Designing a minibinder against a Chloroflexota GAF domain protein

The binder covered a patch of a GAF domain-containing protein from Chloroflexota: a helix near the target's N-terminus, the loops on either side, and a short strand. This surface offered both hydrophobic side chains and backbone groups available for hydrogen bonding.

Target sequence: MESPLDSGNPPVMLLAAFTEAFPDHVMQFLTRAPGREMWVAASYSSDEAVTLVAPEVEGRATFNLQSAKIKQTITRRPLPRWARYPVGVTMLLVQDGLDLIGLNMLVMGNEPPGPRFDYGSGMAVAALWHDLYQLDYTIDTLIDIVDRTRREYVENNE

Starting binder, 90 residues: NKKEEKRRKKLFKIARKLIKEIQKKLKEEAKKFKENGKEGLEELKESVKEMHDELLEEFDDEETRKKADKVLKQLFAYIDIEVKKIVRKQ

This is the structural model for those sequences.
Amino acid sequence: MESPLDSGNPPVMLLAAFTEAFPDHVMQFLTRAPGREMWVAASYSSDEAVTLVAPEVEGRATFNLQSAKIKQTITRRPLPRWARYPVGVTMLLVQDGLDLIGLNMLVMGNEPPGPRFDYGSGMAVAALWHDLYQLDYTIDTLIDIVDRTRREYVENNE
Amino acid sequence: NKKEEKRRKKLFKIARKLIKEIQKKLKEEAKKFKENGKEGLEELKESVKEMHDELLEEFDDEETRKKADKVLKQLFAYIDIEVKKIVRKQ
């Protein structure tokens, strides 16, 4: 997992993908999930919602606090599976005192599609929220957050 | 068309080369950025802009220039982010 090309180098495709997904925005945050080949880039948005883009699964989903509480997008559609980890991580952090702000987020990396991609996306987004608020973290604290997300949000049958 | 595909591939190769050079300079000059982060940041951005503009001289169509300018803006953002990380580790 720790090749020289991946240990500090964002994929060139991430820069291009961010520009395509959010053409009027320049990224302001770029975070790698520690121990994984997953990255998230973000810019501030003009509203109080988070737009997630995952080009590798052709995914786009927008959520706010209200919609995320019921596992939906802002358009009241169920969150697609790939988005439940990033959204769930955000909601657990909000529960722990984080202020939700509007962001344009793009998630990309070399993790295989499916559960590893979904979990890695959660790791990356958790790391990004910590970086945004200048909060310290370790790989273990992020794992704890994402494992809680899996139990309490992703796999919670309400 | 084949001419646009060739230019697109060349732009991606240029972006990879610039990212490699940025990371090399950040690694080699980490102490400079820790001591004089603002000054080092401006010098690196100027160097990257010069390299980017030199490579851009091959392109004269408006769409390619707009795409290359957006790539440069994202490279500057990448530099800003990475230098902030180096400075924060003081």

The binder's first helix lay against target N9, V12, L15 and A16, while its third ran from target T19 to L30. All structures here, and every gain, loss or lack of change, were computed rather than measured. Mutations always refer to the binder, and each variant was made from and compared with the reference, the best design so far.

R8K/I19L changed the first helix, where R8 had no steady contact and I19 rested on target V12 and L15. The modelled interface improved, and both mutations were kept. L19 retained those hydrophobic partners, while K8 formed a salt bridge with target E20. Either the charge pairing or leucine's shape could have helped.

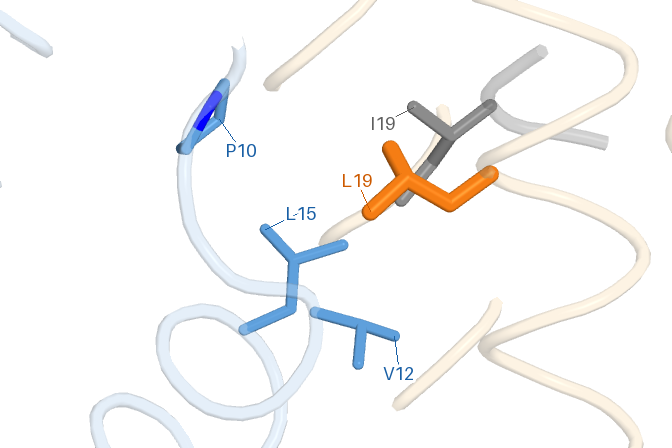
I19L beside target P10, V12 and L15, with the old side chain gray, the new one orange and target residues blue. Each close-up shows one of several predicted models, with close polar atoms joined by dashes; only those that persist from model to model count as bonds in the text.

Q23F/A77S replaced a glutamine hydrogen-bonded to target N9 and an alanine grazing target V26 and M27. The modelled interaction got weaker, and the binder could not be placed reliably. Phenylalanine's side chain cannot make that hydrogen bond, which was one possible cause.

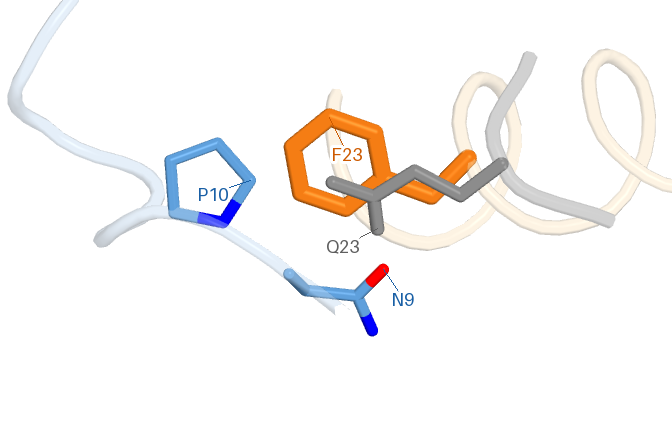
Q23F with target N9 and P10.

In A15K/I81F, the alanine had just reached target V12, and the isoleucine had lain along the target from M27 to L30. The modelled interface deteriorated sharply. No dependable pose emerged, so crowding by the larger side chains remained a conjecture.

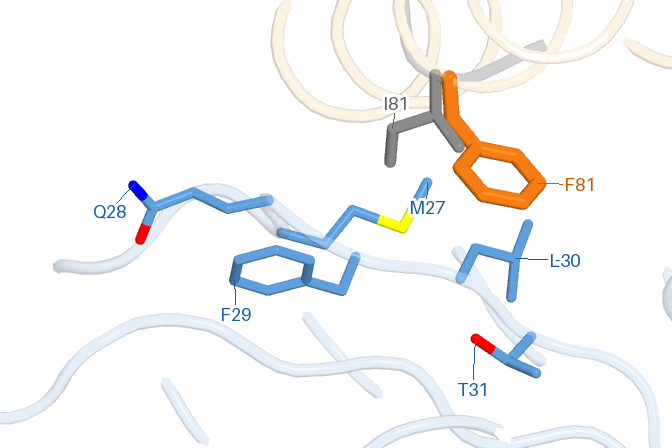
I81F, laid onto the reference pose, with target M27 through T31.

F12M/Y78V/I81Q altered three packing residues: F12 on target V12 and M13, Y78 on target P10, M27 and L30, and I81 along the strand. The modelled interaction became much weaker, with the binder's position uncertain. Removing two rings and adding a polar amide probably sacrificed too much hydrophobic contact.

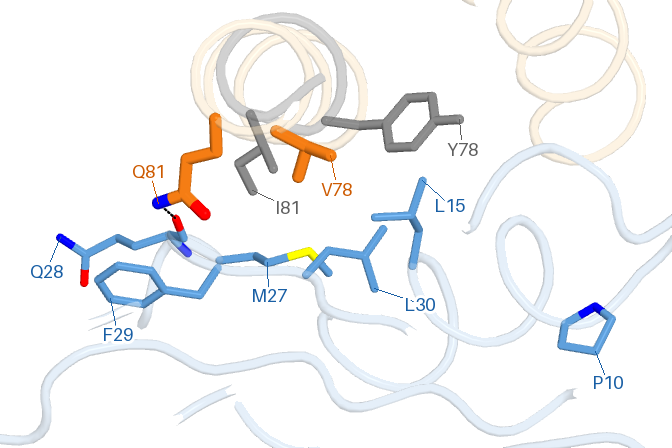
I81Q and Y78V with target P10, L15 and M27 through L30.

V71L/K84R lengthened two third-helix residues that lacked steady target contacts. The modelled interface improved, making this the reference. L71 reached target L15, and R84 hydrogen-bonded to the backbone of target Q28. Binder F12 also gained target A16, and binder Q74 gained target L15. Extra reach plausibly helped at either site.

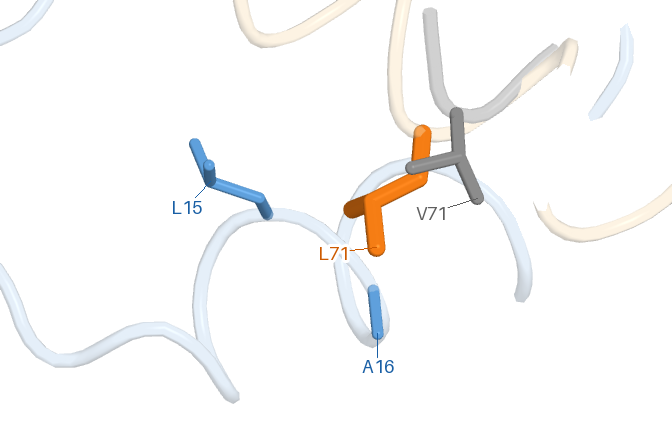
V71L with target L15 and A16.

R16G/K73L replaced residues that only brushed target V12 and V26, respectively. The modelled interface was essentially unchanged, and the reference stayed. The new residues touched the same partners just as lightly, suggesting that neither side chain contributed much.

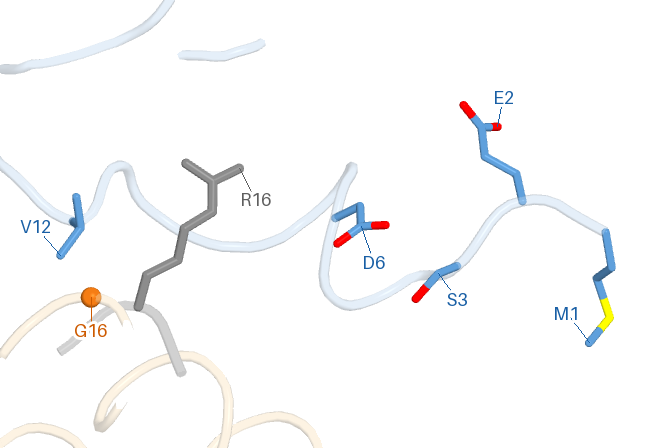
R16G with target V12 and the target's N-terminal residues.

Q74N/I81V shortened two side chains. Q74 had packed against target L15 and V26 and hydrogen-bonded to target T19 and the backbone of H25 and M27; I81 had covered the strand. The modelled interface deteriorated greatly, leaving no trustworthy pose. Losing reach at both sites may have been too much in this background.

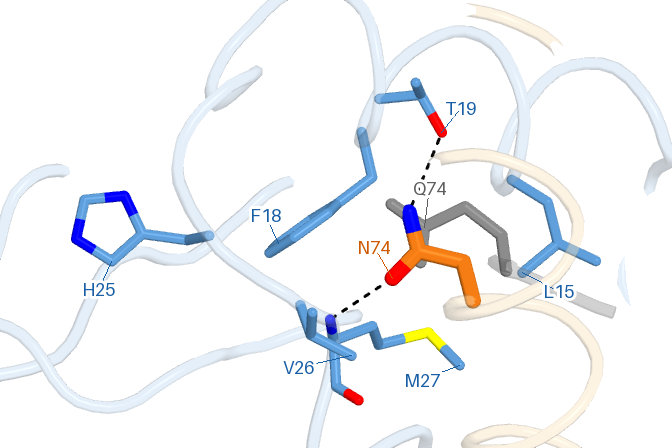
Q74N with target L15, T19 and H25 through M27.

A15E/L19N put polar groups where A15 had grazed target V12 and L19 had packed against it. The modelled interaction got far weaker. E15 leaned on target V12, but N19 only skimmed the area, and the contacts with target A16 and L15 gained earlier by F12 and Q74 disappeared. This hydrophobic patch probably suited polar side chains poorly.

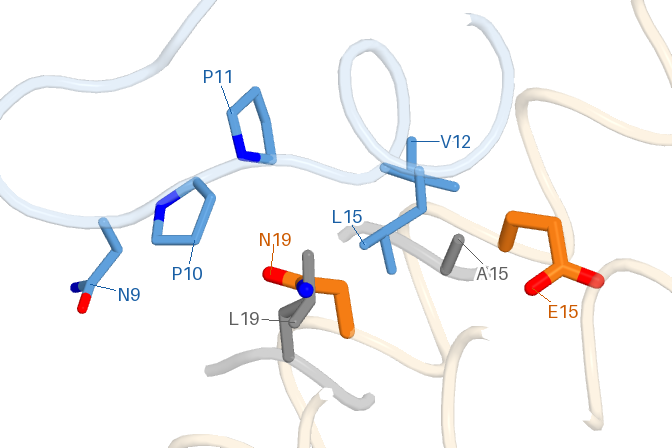
L19N and A15E with target N9 through V12 and L15.

Q74N/E82D/K85Q changed the hydrogen-bonding Q74, the noncontacting E82, and K85, which bonded to the backbone of target L30. A large deterioration of the modelled interface followed. The pose shifted, with D82 touching target P4. N74 kept only the bonds to target T19 and M27, and Q85 still bonded to target L30. The shift made the cause hard to isolate.

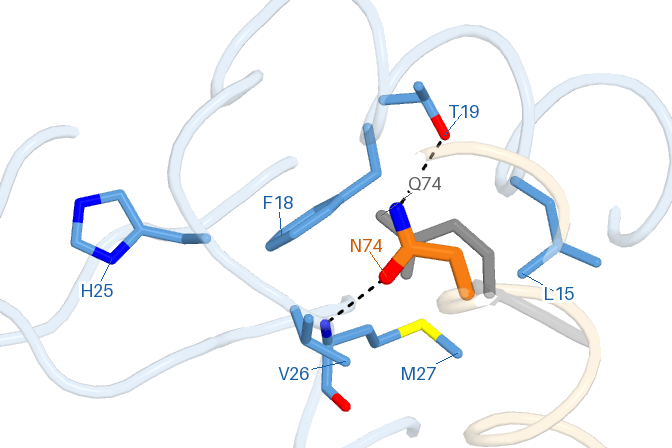
Q74N with target F18, T19 and H25 through M27.

In K27Q/L71W, K27 had made no steady contact and L71 had rested on target L15. The modelled interaction weakened markedly. Q27 grazed target S7 and N9, while W71 sat on target A16 instead. Binder Y78 gained target L15, but Q74 lost it and A77 lost target M27, suggesting that the bulky indole disturbed neighbouring packing.

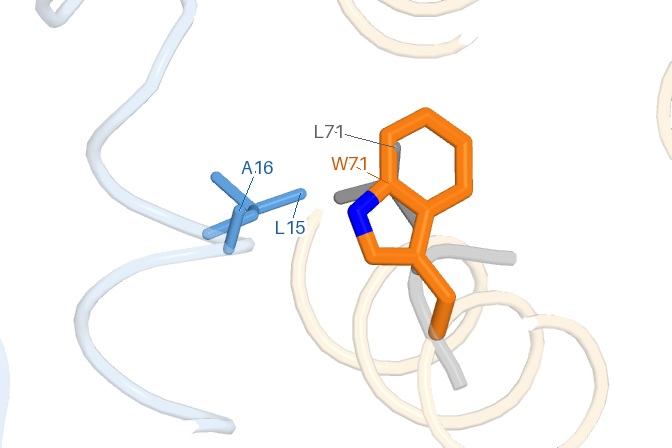
L71W with target L15 and A16.

F12I/A77M replaced a ring lying on target M13 and A16 and an alanine against target M27. The modelled interface deteriorated substantially. I12 kept only target M13, M77 met target V26, and binder L75 lost target L15, although K8 paired with target E20. Isoleucine's branching or methionine's length may have fitted poorly.

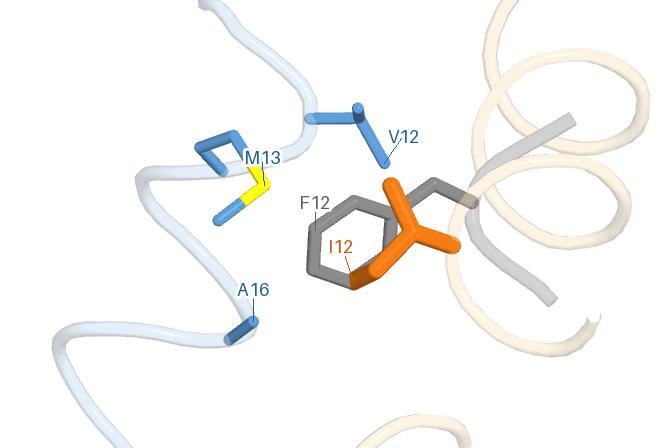
F12I with target V12, M13 and A16.

F12S/A15P/L71V changed residues touching target M13 and A16, V12, and L15, respectively. The modelled interaction became much weaker. S12 and P15 made no steady contact, and V71 merely brushed target T19. Hydrophobic coverage shrank, and proline may also have distorted the first helix.

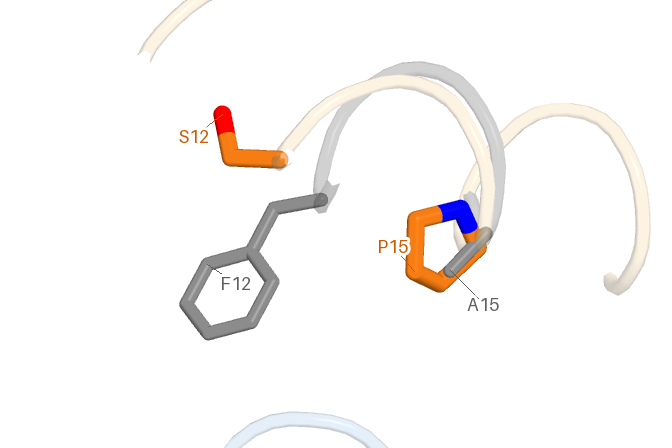
F12S and A15P, with the old binder laid onto the new pose and no target residue near enough to draw.

F12L/Q74N/L75I involved F12 on target M13 and A16, Q74 with its hydrogen bonds, and L75 on target L15. The modelled interaction got stronger, and all three were carried forward. L12 and I75 touched their partners only lightly, and N74 bonded to target T19 and the M27 backbone. These sparser contacts did not explain the gain, but Q74N was evidently acceptable in this combination.

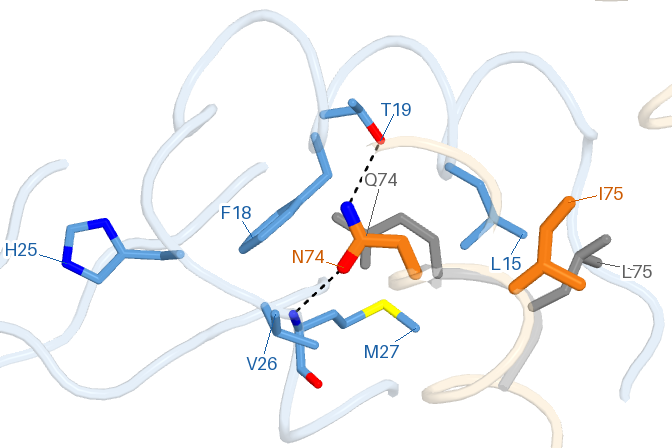
Q74N and L75I with target L15, T19 and H25 through M27.

L11T/K85Q replaced a leucine without steady target contact and the lysine bonded to target L30. The modelled interface deteriorated severely. T11 remained out of contact, and Q85 lost the hydrogen bond. Binder Y78 gained target L15, but Q23 lost target N9 and I81 lost target M27 and Q28. The shorter, uncharged glutamine may have held the strand less well.

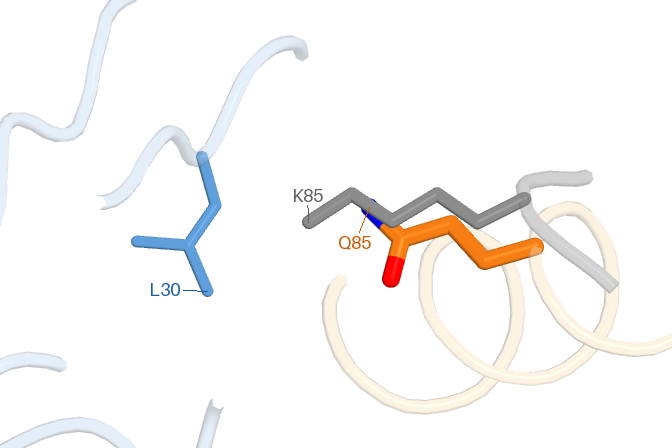
K85Q with target L30.

In K67R/Y78F, K67 had grazed target T19 and Y78 had packed against target P10 and L30. The modelled interaction weakened, even though R67 formed a salt bridge with target E20. F78 kept target L30 but traded P10 for L15, so tyrosine's hydroxyl may have helped position the ring.

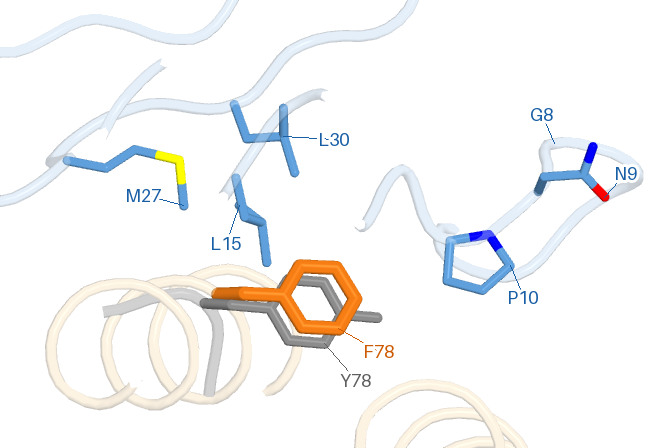
Y78F with target P10, L15, M27 and L30.

I81V/K89R trimmed the isoleucine spanning target M27 to L30 and replaced a noncontacting lysine near the binder's C-terminus. The modelled interface improved, and this became the reference. V81 packed only on target Q28, R89 made no steady contact, and binder A77 lost target M27. The contacts left the gain unexplained. Q74N and I81V, unfavorable together earlier, now coexisted, suggesting that background mattered.

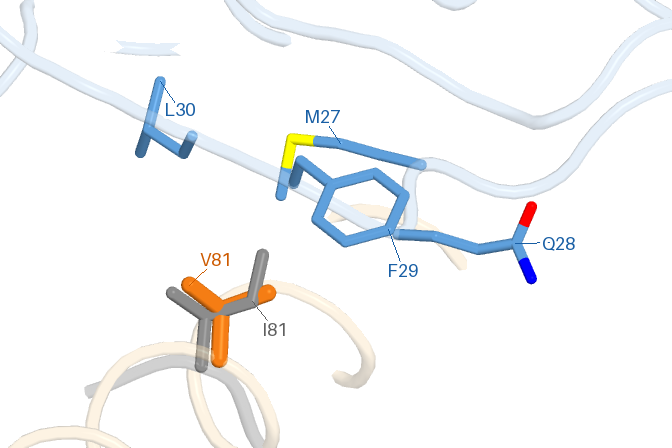
I81V with target M27 through L30.

V48A/L55E/K70A changed two second-helix residues away from the target, along with K70, which rested on target P23. The modelled interaction got far weaker. A70 only grazed target T19, and although binder K73 and A77 gained target V26 and M27, K85 lost its hydrogen bond. The second-helix mutations, still out of contact, may have unsettled the binder's own fold.

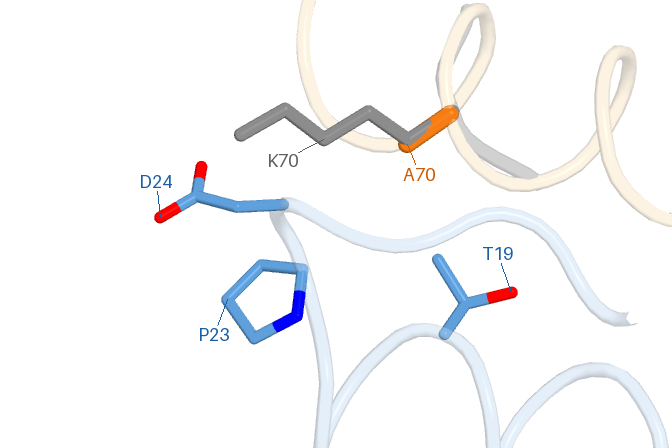
K70A with target T19, P23 and D24.

Q23K/K85Q replaced the glutamine against target N9 and the lysine bonded to target L30. The modelled interface deteriorated greatly. K23 bonded to the backbone of target L5 instead, Q85 hardly reached target L30, and binder Y78 lost target P10. Every K85Q variant fared much worse, which implicated the lysine's loss, although it was never tested alone.

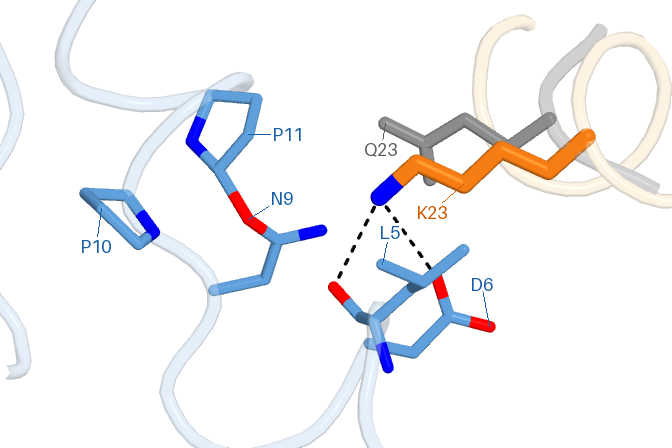
Q23K with target L5, N9 and P10.

The best design overall carried R8K/F12L/I19L/V71L/Q74N/L75I/I81V/K84R/K89R. Its modelled interface was confidently predicted and greatly improved over the start.

Final sequence: NKKEEKRKKKLLKIARKLLKEIQKKLKEEAKKFKENGKEGLEELKESVKEMHDELLEEFDDEETRKKADKLLKNIFAYIDVEVRKIVRRQ

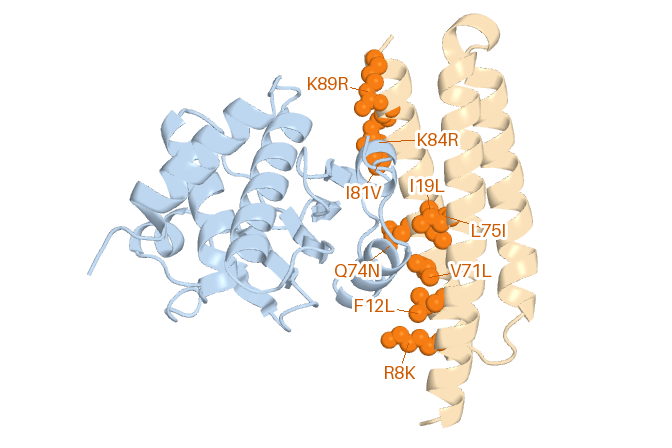
The final complex, with the target pale blue, the binder pale orange and side chains differing from the start as orange spheres.

The predictions favored moderately sized hydrophobic side chains against the target helix: binder L12 on target M13, L19 on V12 and L15, and L71 on L15, A16 and T19. They favored tyrosine at binder position 78, across target P10, L15 and L30, and a compact, branched hydrophobic residue at 81. Around these sat polar contacts: binder Q23 against target N9, N74 bonded to target T19 and the M27 backbone, R84 and K85 bonded to the backbone of target Q28 and L30, and K8 paired with target E20.

The predictions disfavored variants with large rings at binder positions 23, 71 or 81, polar residues at 12, 19 or 81, replacements for A15, A77 or K85, or disruptive changes within the helices. Because mutations always came in groups, these preferences remained inferences about combinations.